The target is GDP-mannose pyrophosphatase from a Verrucomicrobiota bacterium, an enzyme that hydrolyses GDP-mannose; the chain used here may be only one domain of it. The binder is a small helical protein of 76 residues.

Target sequence: MQEDNWQTASSERHFANAHLEVVTDHVQTPSRSQPCTWTIVHRKAVVIVAPMTRDGKIVLIRQERIPIRQSIWEMPSGQIDFVAGGADLGYPSETIEQVALSELREEAGYQLAKDGELIPLGHYFSSPGFTDERGYFFLARPVVPCPNHVRNESESILDCRPFTISEIHRMIAENEIRDGNTLGICARLAARGFISFQSPYF

Starting binder sequence: GLTRPELEERLRSLIAEYLKVSKQMKAAIDAEEARLASGEAKDESRVRQLQREHSAWRLRMGAEMIELYYEIRRAQ

Computed backbone of the complex, before any changes:
Amino acid sequence: MQEDNWQTASSERHFANAHLEVVTDHVQTPSRSQPCTWTIVHRKAVVIVAPMTRDGKIVLIRQERIPIRQSIWEMPSGQIDFVAGGADLGYPSETIEQVALSELREEAGYQLAKDGELIPLGHYFSSPGFTDERGYFFLARPVVPCPNHVRNESESILDCRPFTISEIHRMIAENEIRDGNTLGICARLAARGFISFQSPYF
Amino acid sequence: GLTRPELEERLRSLIAEYLKVSKQMKAAIDAEEARLASGEAKDESRVRQLQREHSAWRLRMGAEMIELYYEIRRAQ
Repeated sequence: MQEDNWQTASSERHFANAHLEVVTDHVQTPSRSQPCTWTIVHRKAVVIVAPMTRDGKIVLIRQERIPIRQSIWEMPSGQIDFVAGGADLGYPSETIEQVALSELREEAGYQLAKDGELIPLGHYFSSPGFTDERGYFFLARPVVPCPNHVRNESESILDCRPFTISEIHRMIAENEIRDGNTLGICARLAARGFISFQSPYF
Repeated sequence: GLTRPELEERLRSLIAEYLKVSKQMKAAIDAEEARLASGEAKDESRVRQLQREHSAWRLRMGAEMIELYYEIRRAQ
């Protein structure tokens, strides 16, 4: 890809910790005649995994989410500790795949079956109006339960079970699935032909 | 200060060490889970301790790596 004509004229850091950095940049963009001022949250990249069982169900987790003070159904997901959003330093793709498999095990208690495969489905941006957070989508199929899994106390996982595609379709339609990562990977799975949502009839 | 290529090489080295050590810590957790399942371990306390150690270590290493990313961004 050709380098875009983006130049940061100045940047002011407002906050940083191990999870995020908040800055205000003055940025010359390709399309604007003057630098633009924009407040940005820099975040680590994430993996999102759709774990599909042999009979075609998808494992979801019910996760407690402090920012919204609710528990919601989600695909397993986790931060990639060594990737800042969007940055690429040429590390092997296998390292991101290993993070995806590790998050699947740790959050859902599932692993690839011996004949299973991890299929990369590309990436997306969760909220590019204010953050550079990038999500990498994966389909894992078939998956089986891990026989020895002990749920990590630091994980806020309240429930974990497989759902049929019909159940997921209904949950999306009925506003029971409200996680952006989960809606996004479902759209990608459907568009790629890995799942099919039944259309409403007349 | 360090040049952008020097910062990138430092970050690459830190990532390599992180991946190696993280794999070792995860293997230790897996081994202790197996001991619990077989009855060799009596409760989950050792698994939970290893999980806490791994989480704390990840937080420290993640903070170091993200600061290098921030420095690289500034170095252009």

The site combines strands, loops and helices. Phe82, Leu89 and Val150 offer greasy surface. Around them lie acidic residues (Glu21, Asp81, Glu103, Glu106, Glu153) and basic ones (Arg13, Lys44, Arg105), so the site asks for both oily and charged partners. The binder meets it with two helices, called here the first and the second.

Every structure here, and every gain, loss or tie, is a computational estimate rather than a measurement, and whether any mutant really binds is unknown. The template is the best design so far, at first the starting binder; each mutant is compared with it and replaces it only if predicted to be better.

Q: Does Asp30Glu in the first helix, together with Tyr70Trp in the second, confer improved recognition of the target?

A: Yes, recognition is predicted to improve, and this mutant becomes the template. Asp30 pairs with the target's Arg105, and Glu30 keeps that salt bridge. Tyr70 rests on Glu21 of the target; Trp70 reaches Leu20 and His42 as well. The larger aromatic surface may help, but the two substitutions arrive together, so neither can claim the gain.

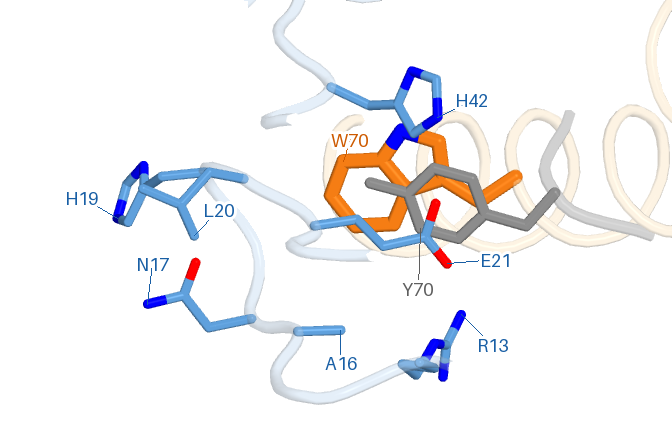
Tyr70Trp, with the old side chain in gray, the new one in orange and target residues, including Leu20, Glu21 and His42, in blue. Dashes in these pictures mark polar contacts in a single prediction; some don't hold up in repeat predictions, and the text doesn't count them.

Q: True or false: compared with the template, Tyr18Leu in the first helix plus Gln51Phe in the second changes binding to the target very little?

A: False; binding is predicted to deteriorate badly, and the template stays. Tyr18 hydrogen-bonds to the target's Asp81 and lies against Phe82. Gln51 hydrogen-bonds to the backbone of Val150 and touches Asn152. Leucine and phenylalanine side chains can form neither hydrogen bond, which is a plausible reason for the fall. The model finds no trustworthy placement for this mutant, so its new contacts cannot be read.

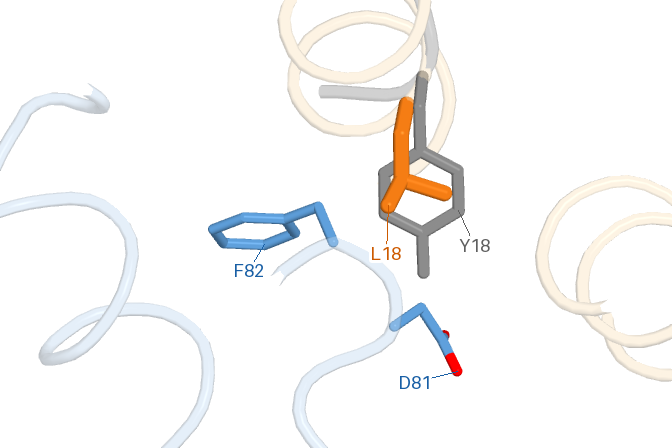
Tyr18Leu, laid onto the earlier design's pose, beside target residues Asp81 and Phe82.

Q: If we introduced Leu19Tyr in the first helix, should we expect the binder to improve?

A: No, the prediction is a decline, and the template is kept. Leu19 sits against Phe82 and Thr95 of the target. Tyr19 keeps Thr95 and gains packing and a hydrogen bond with Gln98, but loses Phe82. Small gains elsewhere, Ile15 on Tyr91 and Trp70 on Ala84, do not rescue it. Perhaps the polar contact is poor payment for the greasy one. This substitution is alone, so the loss is its own.

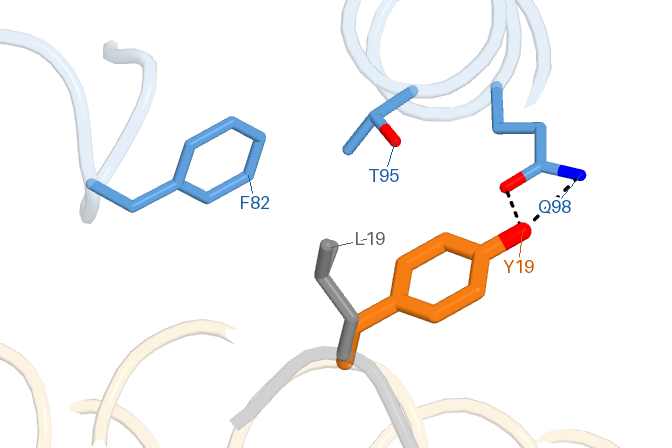
Leu19Tyr, with target residues Phe82, Thr95 and Gln98.

Q: State whether Arg48Thr combined with Ile72Gln, both in the second helix, is favourable or unfavourable for binding.

A: Unfavourable, by a large predicted margin; the template stands. Arg48 forms a salt bridge with the target's Glu153 and a hydrogen bond to the backbone of Arg151, while Ile72 only grazes Leu89. Threonine is short and uncharged, so it cannot replace that salt bridge, a likely part of the problem. The pair is not separated, and the mutant has no dependable modelled interface to inspect.

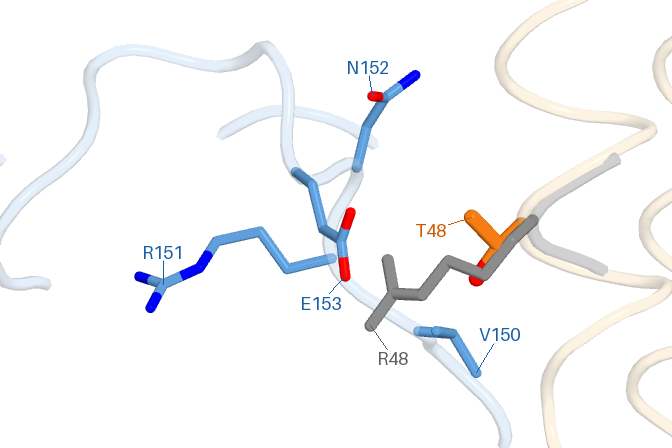
Arg48Thr, laid onto the earlier design's pose, near target residues Val150, Arg151, Asn152 and Glu153.

Q: What consequence do Tyr18Arg and Ala34Thr, both in the first helix, have for the binding of the binder to the target?

A: Essentially none; predicted binding is about the same, and the template does not change. Arg18 still lies against Phe82 but loses the tyrosine's contacts with Asp81. Residue 34 makes only slight contact with Asn148 either way. Elsewhere, Arg58 now packs on Asp81 and Trp70 on Ser11 and Arg13, while Met65 lets go of Asp81 and Ile66 of Lys44 and Ala84. These gains and losses may simply offset one another.

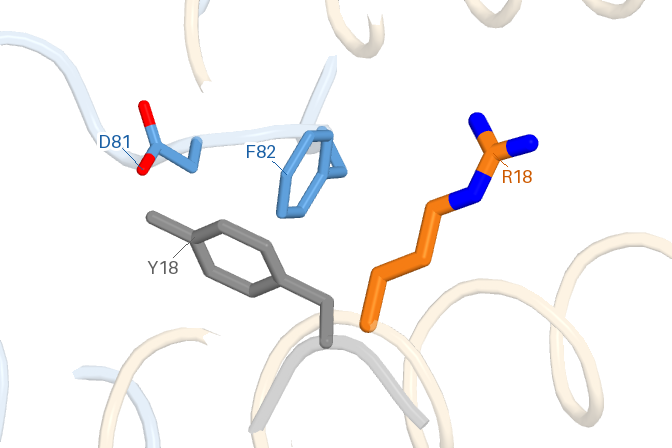
Tyr18Arg, with target residues Asp81 and Phe82.

Q: Does Arg58Thr with Met65Phe, both in the second helix, confer improved recognition of the target?

A: No, recognition is predicted to worsen greatly, so the template remains. Arg58 forms salt bridges with three acidic target residues, Asp81, Glu103 and Glu106. Met65 packs on Asp81 and Phe82. Threonine has no charge to offer that acidic cluster, which may explain the drop. From this mutant alone, though, we cannot say which substitution does the damage.

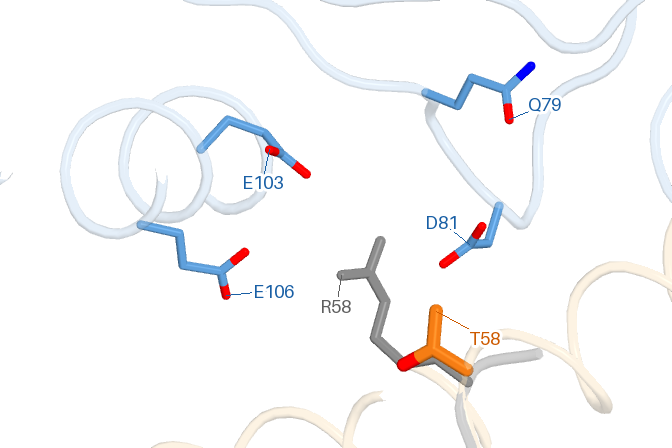
Arg58Thr, laid onto the earlier design's pose, facing target residues Gln79, Asp81, Glu103 and Glu106.

Q: True or false: compared with the template, Ala34Ile in the first helix plus Ser55Pro in the second changes binding very little?

A: False; a steep loss is predicted, and the template holds. Neither original residue does much at the interface: Ala34 grazes Asn148, and Ser55 grazes Asn152 and Ser154. Lost contacts therefore explain little. Proline tends to disrupt a helix, so damage to the binder's own fold is a reasonable suspicion, though Ala34Ile is not cleared.

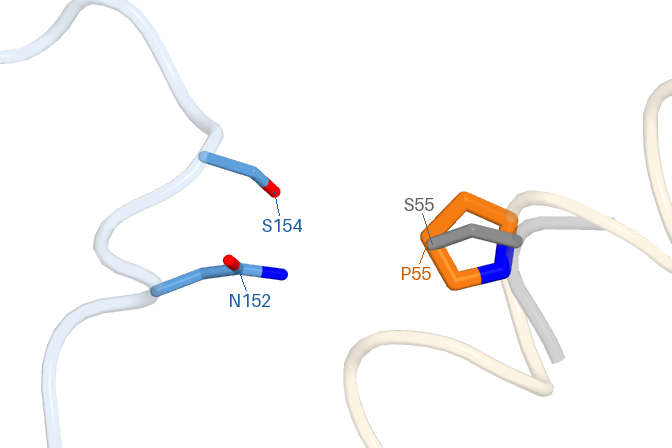
Ser55Pro, near target residues Asn152 and Ser154.

Q: If we introduced Gln51Met and Trp70Tyr, both in the second helix, should we expect the binder to improve?

A: No, a decline is expected, and the template is retained. Met51 touches Val150 and Asn152 but gives up glutamine's hydrogen bond to the backbone of Val150. Tyr70 keeps Glu21 and His42 but loses Leu20. Ile15 gains Tyr91, evidently not enough. Less hydrogen bonding at one position and less aromatic surface at the other both fit the result, in unknown shares.

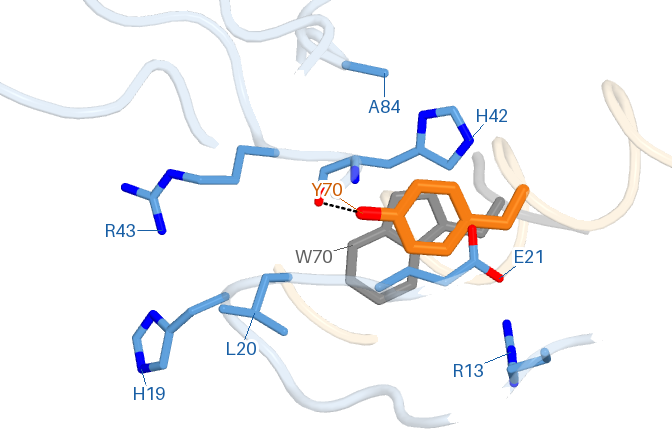
Trp70Tyr, with surrounding target residues including Leu20, Glu21 and His42.

Q: State whether Leu11Met in the first helix, together with Arg58His in the second, is favourable or unfavourable for binding.

A: Unfavourable, and strongly so in the prediction; the template is unchanged. Leu11 has only a faint contact with Leu89, whereas Arg58 holds the salt bridges to Asp81, Glu103 and Glu106. Histidine is shorter than arginine and often uncharged, so it probably serves the acidic cluster less well. The two substitutions remain untested separately.

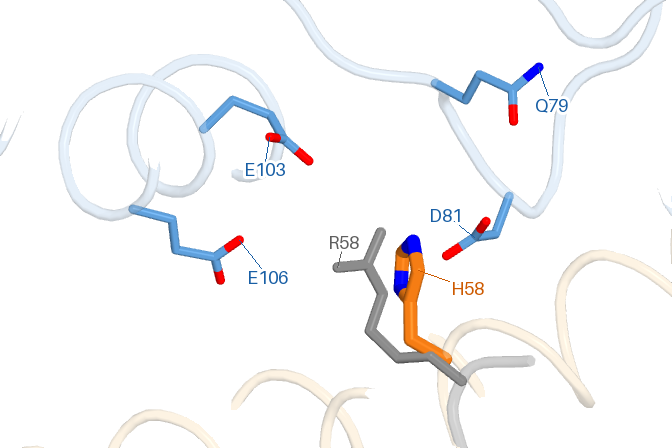
Arg58His, laid onto the earlier design's pose, with target residues Gln79, Asp81, Glu103 and Glu106.

Q: What consequence do Ser55Ala and Arg73Lys, both in the second helix, have for the binding of the binder to the target?

A: Binding is predicted to become much weaker, and the template stays in place. Ser55 is marginal at the interface. Arg73 packs on the target's His42 and hydrogen-bonds to it. Lysine keeps the positive charge, so charge alone does not account for the loss; indeed, the contacts do not explain why it is so large.

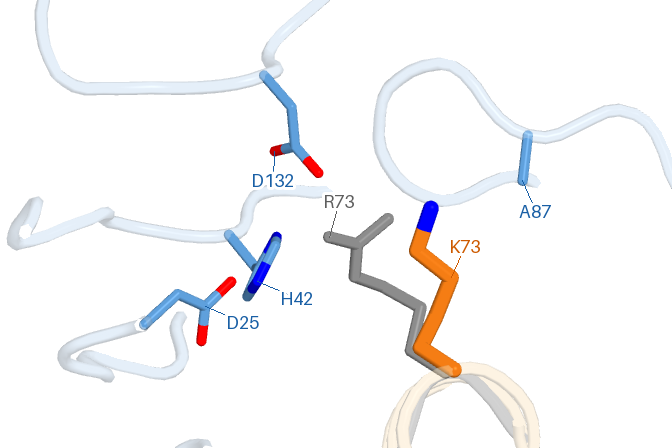
Arg73Lys, laid onto the earlier design's pose, near target residues including His42.

Q: Does Glu33Asp in the first helix, with Gln51His in the second, confer improved recognition of the target?

A: No, recognition is predicted to be far worse, and the template survives. Glu33 forms a salt bridge with Arg105, hydrogen-bonds to the backbone of Val150, and packs on Asn148, His149 and Val150. Gln51 hydrogen-bonds to that same Val150 backbone. Aspartate keeps the charge on a shorter side chain, which may not reach as well. The two losses cannot be told apart.

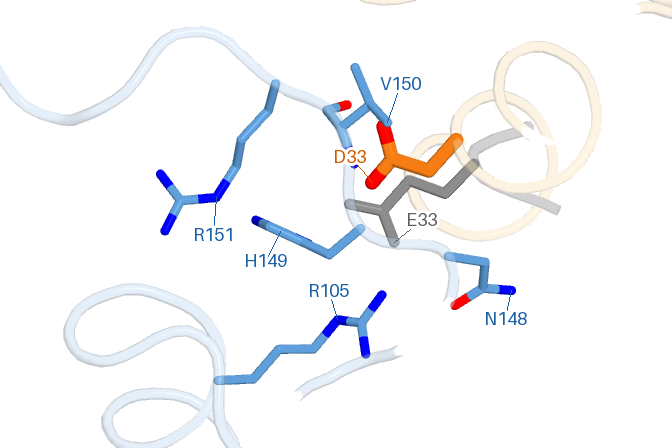
Glu33Asp, with target residues including Arg105, Asn148, His149 and Val150.

Q: True or false: compared with the template, Met65Phe in the second helix, this time alone, changes binding very little?

A: False; binding is predicted to improve, and this mutant is the new template. Phe65 packs on the same two target residues as Met65, Asp81 and Phe82, and an aromatic ring may suit Phe82 better. Nearby contacts shift: Ile15 and Tyr69 gain Tyr91 and Ile66 gains Leu20, while Ile66 loses Ala84, Tyr69 loses Ala87 and Trp70 loses Leu20. There is a second lesson. The earlier mutant with Arg58Thr and Met65Phe differs from this one only at residue 58, so its collapse is traced to Arg58Thr.

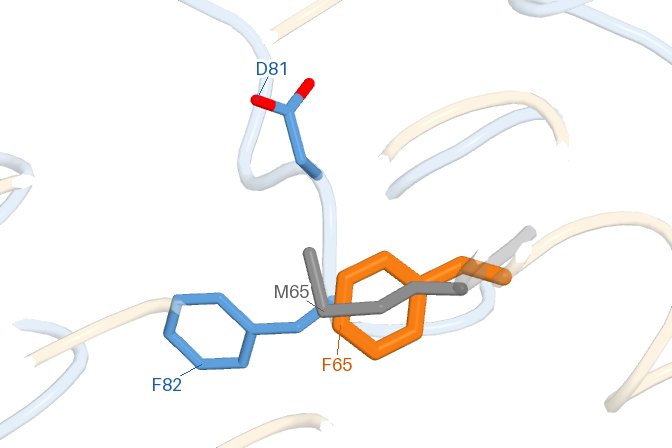
Met65Phe, against target residues Asp81 and Phe82.

Q: If we introduced Ser22Arg in the first helix and Tyr69Arg in the second, should we expect the binder to improve?

A: Yes, improvement is predicted, and the template changes to this mutant. Ser22 has no lasting contact with the target; Arg22 packs on Val99 and hydrogen-bonds to Ser102. Arg69 keeps the hydrogen bond to the backbone of Phe82 and the contact with Ala84, but drops Val83, Leu89 and Tyr91. There are costs elsewhere: Glu30 loses its salt bridge with Arg105, Arg58 loses Glu103 and lies near the like-charged Lys44, and Ile66 leaves Lys44. The new contacts of Arg22 may outweigh these, but the pair is not separated.

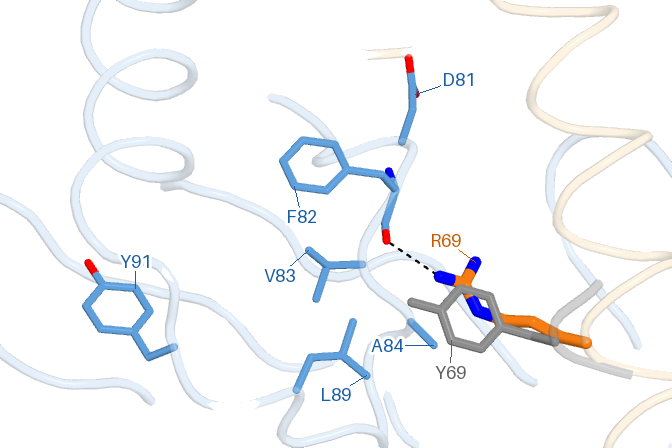
Tyr69Arg, with target residues including Phe82, Val83, Ala84, Leu89 and Tyr91.

Q: State whether Leu19Gln in the first helix plus Arg58Ile in the second is favourable or unfavourable for binding.

A: Unfavourable, according to the prediction; the template is kept. Gln19 has no steady contact where Leu19 packs on Phe82 and Thr95. Ile58 cannot keep arginine's salt bridge with Asp81 and rests on Pro92 instead. The binder also sits differently on the target, so the loss cannot be assigned to either residue.

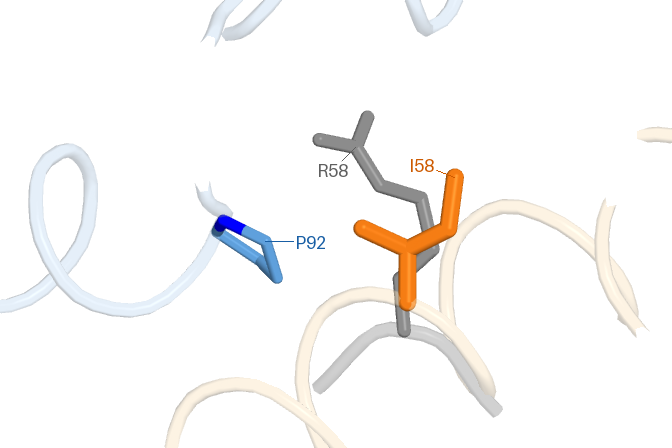
Arg58Ile, with the old binder laid onto the new pose, near target residue Pro92.

Q: What consequence do Val47Ile and Ala63Leu, both in the second helix, have for the binding of the binder to the target?

A: Hardly any; predicted binding is about the same, and the template stays. Ile47 packs on Val150 just as Val47 does, one greasy side chain standing in for another. Leu63 touches Asn17 where Ala63 touches Ala18. The extra bulk appears to be tolerated without being rewarded.

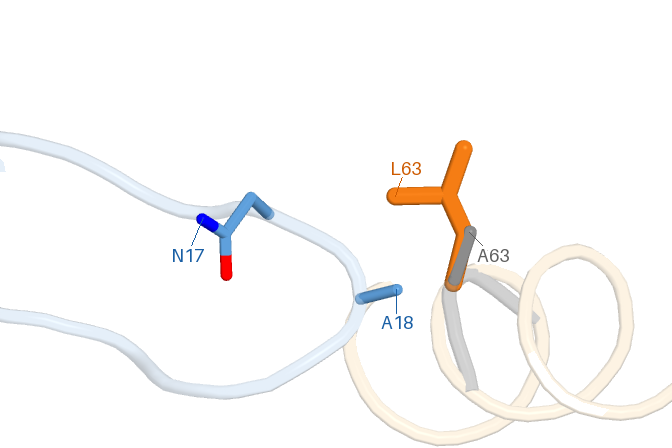
Ala63Leu, with target residues Asn17 and Ala18.

Q: Does Phe65Leu with Arg73Pro, both in the second helix, confer improved recognition of the target?

A: No, recognition is predicted to be far worse, and the template is untouched. Leu65 still packs on Asp81 and Phe82. Pro73 loses arginine's salt bridge with Glu21 and has no steady contact. Leu19 also loses Phe82, and Arg69 its hydrogen bond to that residue's backbone, while Arg74 gains one with Ser11. Proline's poor fit within a helix may contribute, but Phe65Leu shares the blame.

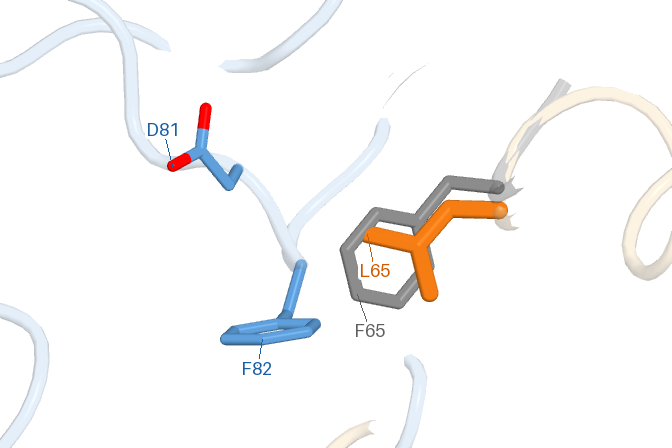
Phe65Leu, beside target residues Asp81 and Phe82.

The best design overall is therefore the mutant that brought in Ser22Arg and Tyr69Arg, which also carries Asp30Glu, Met65Phe and Tyr70Trp. It is predicted to be far better than the starting binder, with a confident modelled interface.

Final binder sequence: GLTRPELEERLRSLIAEYLKVRKQMKAAIEAEEARLASGEAKDESRVRQLQREHSAWRLRMGAEFIELRWEIRRAQ

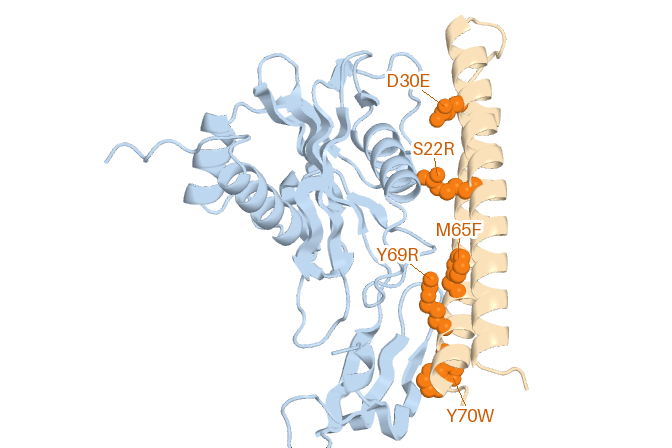
The whole final complex, target in pale blue and binder in pale orange, with the side chains that differ from the start shown as orange spheres.

What, then, does this target want? Around Phe82, the predictions favor greasy contact: leucine at 19, where tyrosine alone is worse, and phenylalanine at 65, which alone beats methionine. Beside Asp81 they favor arginine at 58; threonine there is clearly harmful, and histidine and isoleucine also fall, though each with a partner.

Near Val150, keep glutamine at 51 and glutamate at 33, which can hydrogen-bond to its backbone; every replacement tried there loses, but always in a pair. Arginine at 48 and 73 deserves the same cautious respect. Tryptophan at 70 and arginine at 22 and 69 belong to improved designs, without individual proof. Positions 18, 47 and 63 look more forgiving, since Tyr18Arg, Val47Ile and Ala63Leu sit in neutral pairs.

Above all, the predictions favor avoiding the loss of arginine 58's charge and, more tentatively, proline within the second helix.